# Fitting a nanobody to a fungal NAD(P)-binding domain

The target is an NAD(P)-binding domain-containing protein from the Sordariomycetes fungi, and the sequence here may be just one domain of it. The site spans two helices and the neighboring loops and strands, mixing charged side chains with exposed backbone.

Target sequence: MSTVLVAGGTGSIGRAIVEALVEQGKFKVTVLGRKSNAELEERLGARVIATDYGTVDGLVSILEENKVDTVISALGGLAPPDAEKALIHAAEASSVTRRFIPSVFGVKYRPEYA

Starting nanobody: QVQLVESGGGLVQAGGSLRLSCAASGSISRIYYMGWYRQAPGKQRELVAAINGKGIINYADSVKGRFTLSRDNAKNTVYLQMNSLKPEDTAVYYCNVDDNEDYWGQGTQVTVSS

Folding the sequences together gives this model.
């Protein structure tokens, strides 16, 4: 079962993506958010990893340790500066990550990730 | 630490039935996924059936209608009822539990003779 990671999955759009993936039941779902707690994880049905998106290497470690195949970005305008850029670089560097789906708020075409 | 105890494997004639059991114990926080994978000689490990934290069950196409996954949440135990067994179901069956970490059982052999 492939692992999908949703960055910004605790925000309103990100939660909808997470809930849809969990309801499909075809993926292991992991969430990146600013905070994690047991109530949020129970509501989502998915593990939440807290991150500040501070370094590419830190994000690579998260992706590799959790065997993340696919990253979906739901990062919006309230995300830390350069967070999506750092996540893209981390997905490129990760030995296990094969796909990156960019944010619907600022979609950028990346054919090497599709 | 989480420990997994698998049971119920064995040798059975084609058309027969087996029931696998996997009990998780130890320092369990939240189980996001429980289920079964299998690996036949010379093949990659493949999903058989898994249940997520919302109770959604995913079956491999090759086992749908023949295998039934069920869970006893009070005992942190999952069961795989395998009916109408075929020689191609011969494999080592591994219990998998995702509780902040990915835990695997030692595997139990299922052999289906013609």
């Amino acid at each position: 079962m492939s692992t999908v990671l949703v960055a910004g999955g605790t925000g309103s759009i990100g939660r909808a993506i997470v809930e849809a993936l969990v309801e499909q039941g075809k993926f292991k779902v992991t969430v990146l958010g600013r905070k994690s707690n047991a109530e949020l994880e129970e509501r989502l049905g998915a593990r939440v990893i807290a991150t500040d998106y501070g370094t590419v290497d830190g994000l690579v470690s998260i992706l590799e340790e959790n065997k993340v195949d696919t990253v979906i970005s739901a990062l919006g305008g309230l995300a830390p500066p350069d967070a999506e850029k750092a996540l893209i670089h981390a997905a490129e560097a990760s030995s296990v990550t094969r796909r990156f789906i960019p944010s619907v708020f600022g979609v950028k075409y990346r054919p090497e990730y599709a | 630490q989480v420990q997994l105890v698998e049971s119920g494997g064995g040798l059975v004639q084609a058309g027969g039935s087996l029931r696998l059991s996997c009990a998780a114990s130890g320092s369990i926080s939240r189980i996001y996924y429980m289920g079964w994978y299998r690996q036949a000689p010379g093949k990659q490990r493949e999903l058989v059936a898994a249940i997520n934290g919302k109770g959604i069950i995913n079956y491999a196409d090759s086992v749908k209608g023949r295998f039934t996954l069920s869970r006893d949440n009070a005992k942190n135990t999952v069961y795989l009822q395998m009916n109408s067994l075929k020689p191609e179901d011969t494999a080592v069956y591994y219990c998998n539990v995702d509780d902040n970490e990915d835990y695997w059982g030692q595997g139990t052999q299922v052999t289906v003779s013609s």

All structures here are computed, and each verdict reflects a predicted interface rather than a measured affinity. Residues are numbered sequentially along each chain, without an antibody numbering scheme.

The nanobody uses all three binding loops. CDR1 reaches the target's strands and the helix carrying E41, CDR2 lies along target V22 through K26, and CDR3 faces target K28 and R47. Each candidate modifies the parent sequence, meaning the best design so far.

## Polar side chains across the loops

The first candidate combines Y to F at position 33 in CDR1 with N to T at position 96 and N to G at position 100 in CDR3. I'd call it a heavy loser for predicted binding. Position 33 gives up hydrogen bonds to the backbone of target F27 and V29, and position 96 loses its bond to target K28, while G100 keeps a backbone bond to target R47. The missing bonds are plausible causes, but no substitution can be singled out.

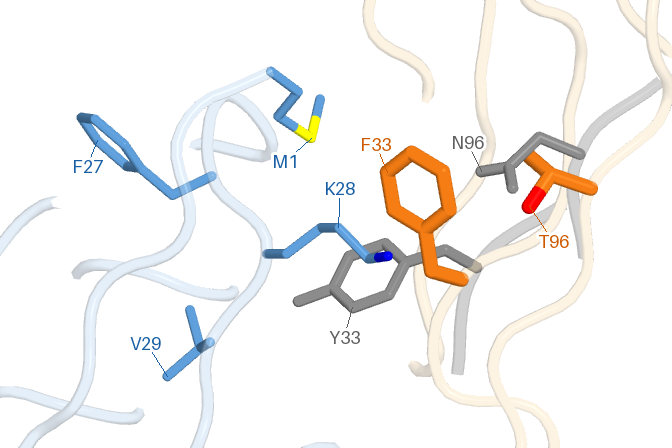
Y to F at 33 and N to T at 96, with old side chains gray, new ones orange, and target M1, F27, K28 and V29 blue. Each close-up shows one of several predicted models, with close polar atoms joined by dashes; the text follows the consensus of the predictions, so the two can differ.

With N to I at position 58 in CDR2, predicted binding suffers badly. The asparagine rests against target K26, whereas the isoleucine variant has no reliable placement on the target. A branched hydrocarbon may be a poor neighbor for this polar loop.

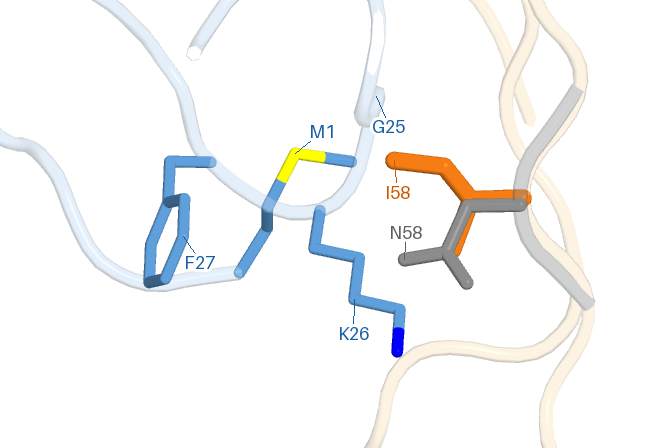
N to I at 58, overlaid on the parent's pose beside target G25, K26 and F27.

Think of Y to F at position 32 in CDR1 as an upgrade to modelled binding. Removing the hydroxyl costs a hydrogen bond to target E41, but the ring now lies against that residue while staying on target A46 and R47. Ring packing seems to matter more here than the bond. F32 enters the parent sequence.

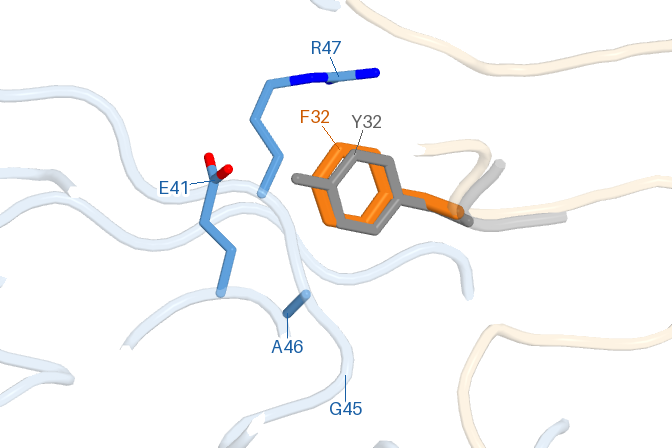
Y to F at 32, with target E41, G45, A46 and R47.

## CDR1 and CDR3 along the target's strands

Relative to the parent sequence, N to K at position 100 makes the predicted interaction neither stronger nor weaker. In this background both residues only graze target R47, which may explain the tolerance, although binder D98 loses a salt bridge to target K28. The lysine is not kept.

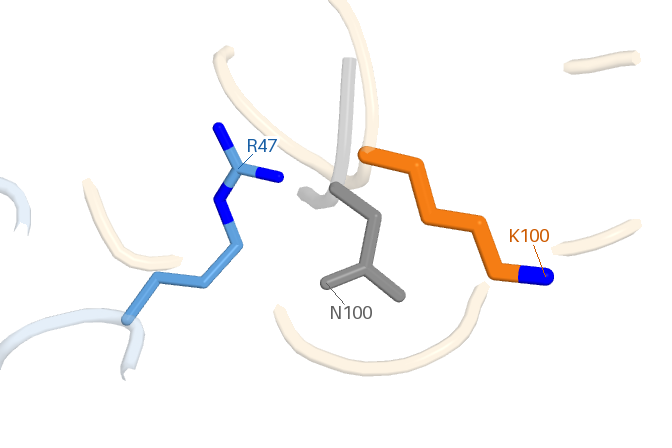
N to K at 100, beside target R47.

Next come Y to W at position 33, D to H at position 98 and N to D at position 100, which I'd call a big loser for expected binding. Tryptophan covers more of the target, and D100 makes a backbone hydrogen bond to target R47. However, D98's salt bridges to target K28 and R47 give way to simple packing on K28, and several contacts with target M1 disappear. Either loss could contribute.

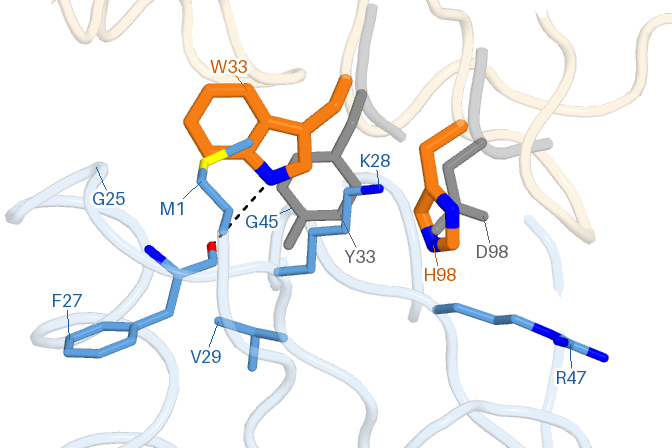
Y to W at 33 and D to H at 98, with target M1, F27, K28 and R47.

As for Y to W at position 33 alone, computed binding is essentially unaffected. The larger ring adds packing on target G25 and F27, and its hydrogen bond goes to the backbone of F27 instead of V29. Meanwhile, binder Y37, L47 and A50 let go of target M1. Gains and losses appear to cancel, and the parent sequence stands.

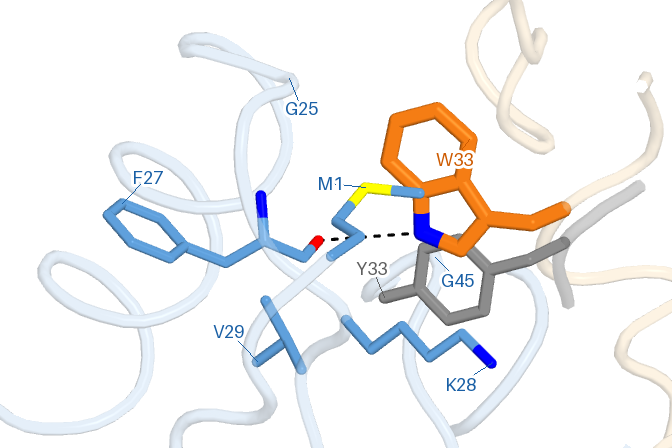
Y to W at 33, with target M1, G25, F27, K28 and V29.

Consider Y to W at position 33, D to R at position 99 and N to D at position 100 a joint upgrade to predicted binding. W33 again spreads over target G25 and F27, and D100 bonds through its backbone to target R47. R99, like the aspartate before it, only brushes R47. Binder R30 loses its salt bridge to target E42, so the contacts give a mixed account. All three substitutions carry forward.

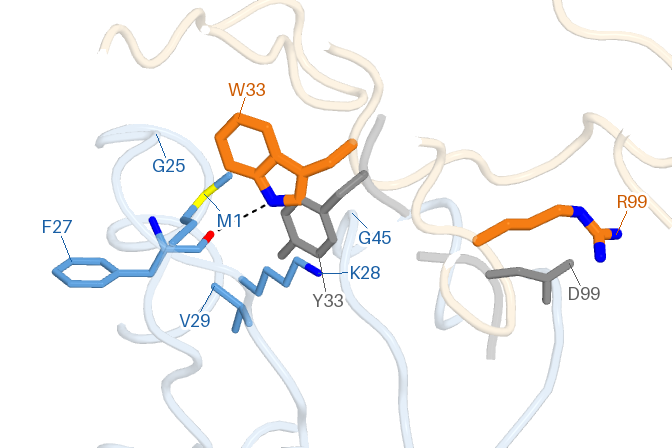
Y to W at 33 and D to R at 99, with target M1, G25, F27 and K28.

Against this new parent sequence, D to G at position 98 makes the modelled interaction much weaker. Glycine has no side chain to lay on target K28, and binder W33 loses both its contact with target G25 and its bond to F27. A more flexible CDR3 may be unsettling the neighboring loop.

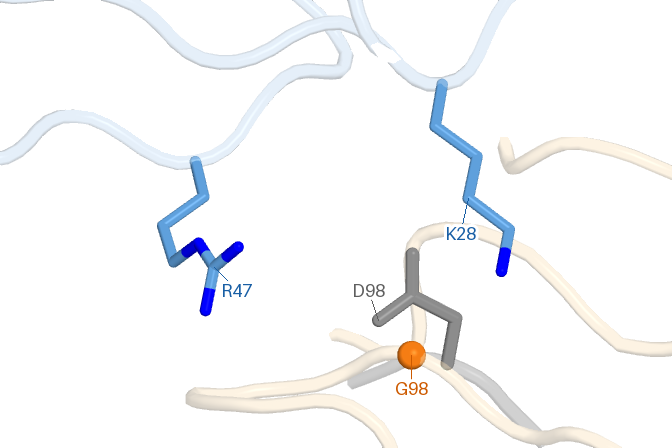
D to G at 98, near target K28 and R47.

I'd call the combination of F to N at position 32, W to V at position 33 and D to E at position 102 a major loser for predicted binding. In CDR3, E102 keeps the salt bridge to target K28 and adds another to K67. But N32 and V33 merely skim a surface that the two rings covered broadly. Extra charge pairing apparently cannot replace that aromatic packing.

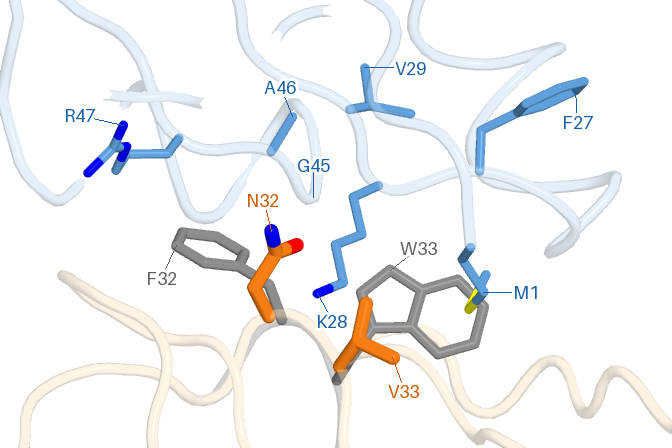
F to N at 32 and W to V at 33, with target M1, K28, G45 and R47.

## Around the helix end and its adjoining loop

When it comes to N to I at position 52 in CDR2, expected binding suffers severely. Asparagine hydrogen-bonds to the backbone of target V22, near the end of a helix. Isoleucine's side chain cannot do that, which may be why the variant finds no convincing pose.

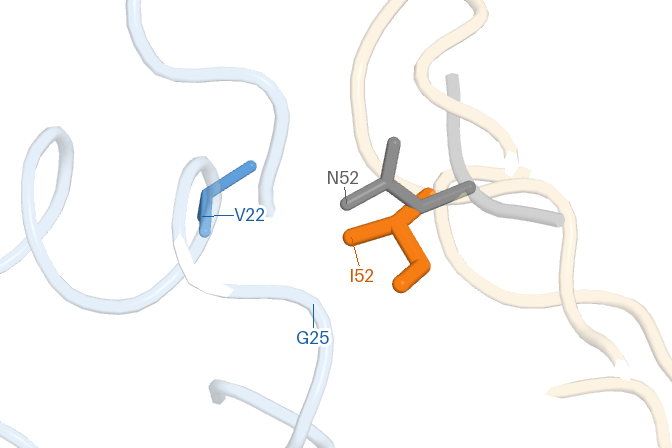
N to I at 52, beside target V22 and G25.

Think of W to Y at position 33 as a downgrade to computed binding. Tyrosine bonds to the backbone of target F27 and V29, but gives up packing on G25 and F27. The two residues tied earlier, so tryptophan's advantage seems to depend on the CDR3 that now accompanies it.

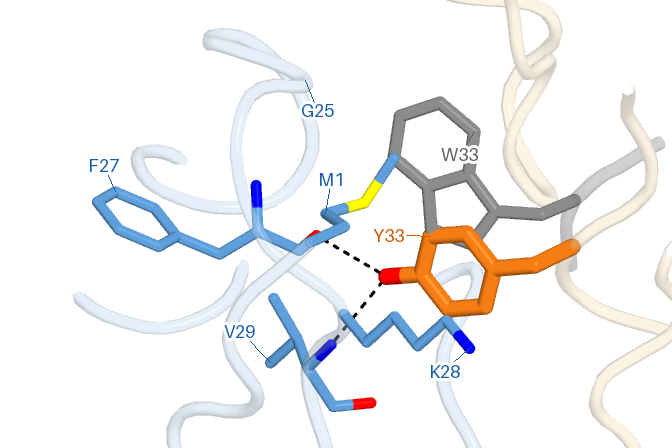
W to Y at 33, with target G25, F27, K28 and V29.

Compared with the parent sequence, I to V at position 56 in CDR2 leaves the predicted interaction about as strong. Both side chains sit against target E23 and G25, suggesting that isoleucine's extra carbon adds little. I56 stays.

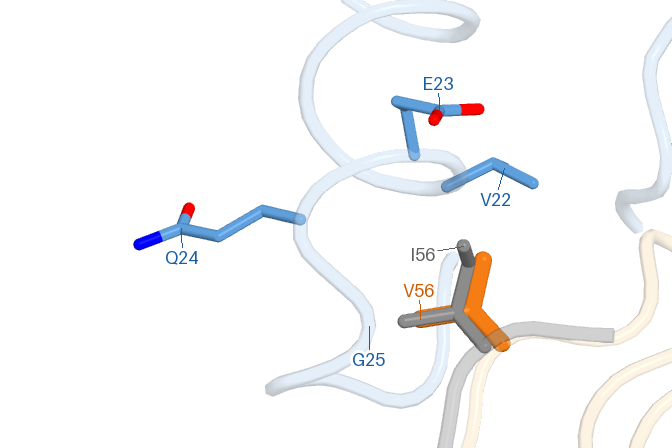
I to V at 56, along target V22 through G25.

Taking R to S at position 30, N to Y at position 52 and D to E at position 100 together, I'd call this candidate a heavy loser for modelled binding. In the parent, R30 forms a salt bridge with target E41, N52 bonds to target V22, and D100 to target R47. The variant cannot be placed with confidence. Replacing N52 is a reasonable suspect, given the isoleucine result, but all three loops change at once.

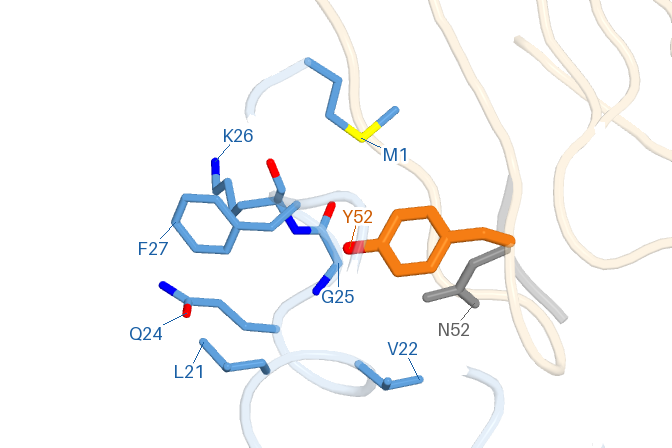
N to Y at 52, overlaid on the parent's pose near target V22, Q24 and G25.

On the matter of F to L at position 32, N to Y at position 52 and N to D at position 58, predicted binding falls sharply. The candidate removes the ring lying on target E41 and G45 through R47, replaces the amide bonded to target V22, and adds charge where N58 lightly meets target K26. No dependable pose emerges to separate these effects.

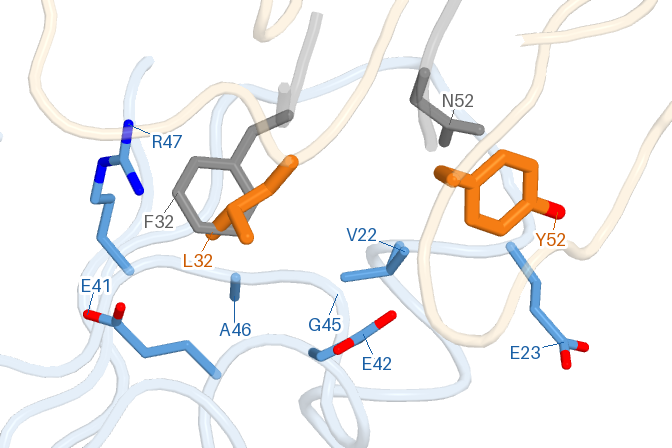
F to L at 32 and N to Y at 52, with target V22, E41, G45 and R47.

## The charged flanks and the surface between them

Read D to H at position 98, on its own, as an upgrade to expected binding. Both residues lean on target K28, so the contacts do not explain the gain. Context evidently matters: this sequence differs from the earlier, poorly ranked H98 candidate only in having R rather than D at position 99. Even a residue with little target contact can count, perhaps through loop shape or charge. H98 joins the parent sequence.

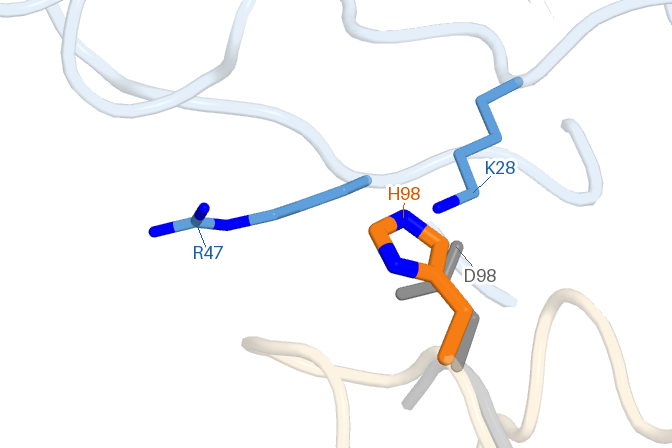
D to H at 98, near target K28 and R47.

Relative to that parent sequence, S to R at position 29 in CDR1 makes the computed interaction no stronger or weaker. Serine has no lasting contact, while arginine forms a salt bridge with target E42. Such pairs often gain little when water competes for both charges. S29 remains.

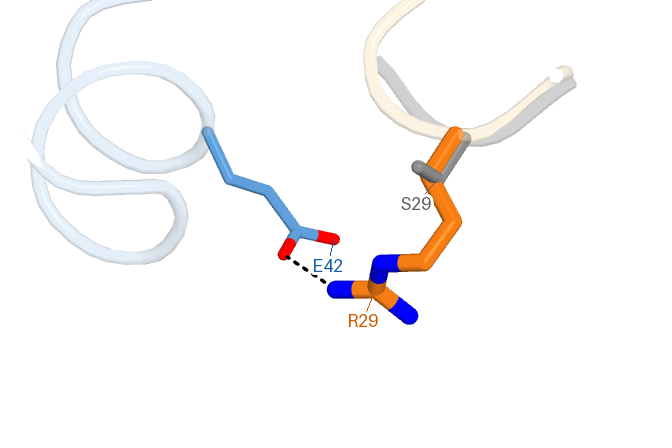
S to R at 29, beside target E42.

I'd call W to V at position 33, H to D at position 98 and D to N at position 100 a large combined loss for predicted binding. Valine still touches target M1 and K28, but loses the packing on G25 and F27 and the bond to F27. D98 stays against target K28, while N100 lacks the bond to target R47. The missing ring probably contributes, though its effect is not isolated.

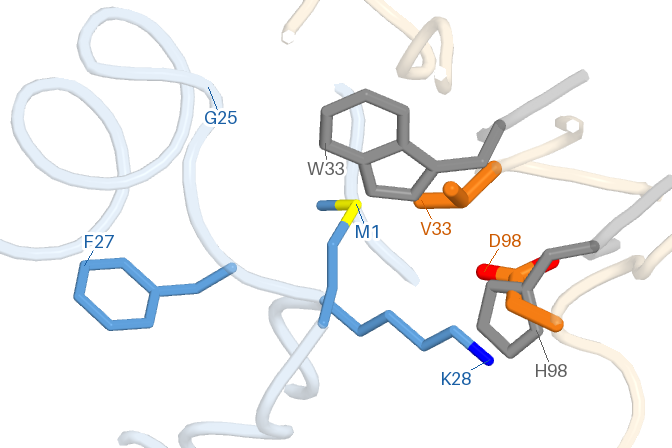
W to V at 33 and H to D at 98, with target M1, G25, F27 and K28.

With I to V at position 56, now in the H98 background, modelled binding is about unchanged. Valine again preserves the packing on target E23 and G25, and the parent sequence keeps its isoleucine.

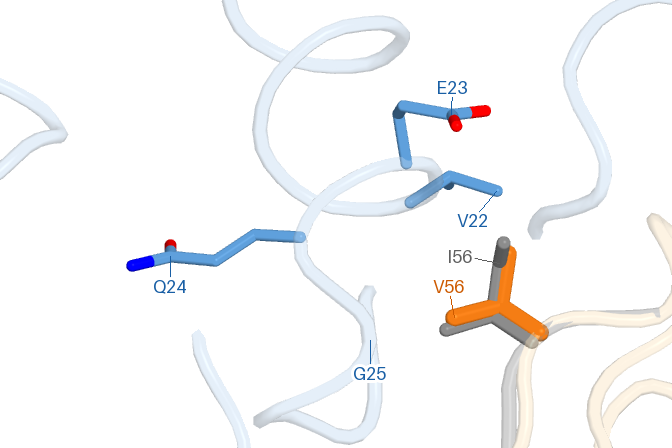
I to V at 56, with target V22, E23, Q24 and G25.

## The whole interface

The best design carries F32, W33, H98, R99 and D100. Its predicted binding is far better than the starting nanobody's, and its interface is modelled with confidence.

Final sequence: QVQLVESGGGLVQAGGSLRLSCAASGSISRIFWMGWYRQAPGKQRELVAAINGKGIINYADSVKGRFTLSRDNAKNTVYLQMNSLKPEDTAVYYCNVHRDEDYWGQGTQVTVSS

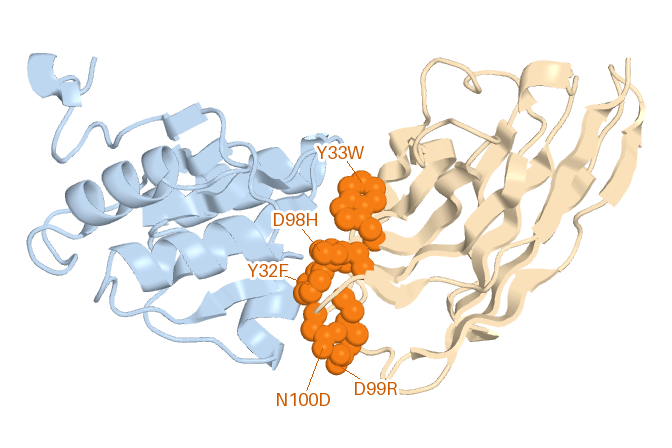
The final complex, with the target pale blue, the binder pale orange, and side chains that differ from the start as orange spheres.

The predictions favor two aromatic residues in CDR1: phenylalanine at 32, lying across target E41 and G45 through R47, and tryptophan at 33, covering target M1, G25, F27 and K28 while bonding to F27's backbone. In CDR2 they favor small polar amides, with N52 bonded to the backbone of target V22 and N58 near target K26. Position 56 accepts either isoleucine or valine.

CDR3 is best treated as a unit. The favored version sets H98 against target K28, accompanied by R99, with a backbone bond from D100 to target R47 and an acid at 102 pairing with K28.

The predictions argue against glycine at 98, isoleucine at 52 or 58, and combinations that shrink the CDR1 rings or put tyrosine at 52. An added salt bridge is no guarantee of improvement, so preserve the ring packing and the bonds to the target's backbone first.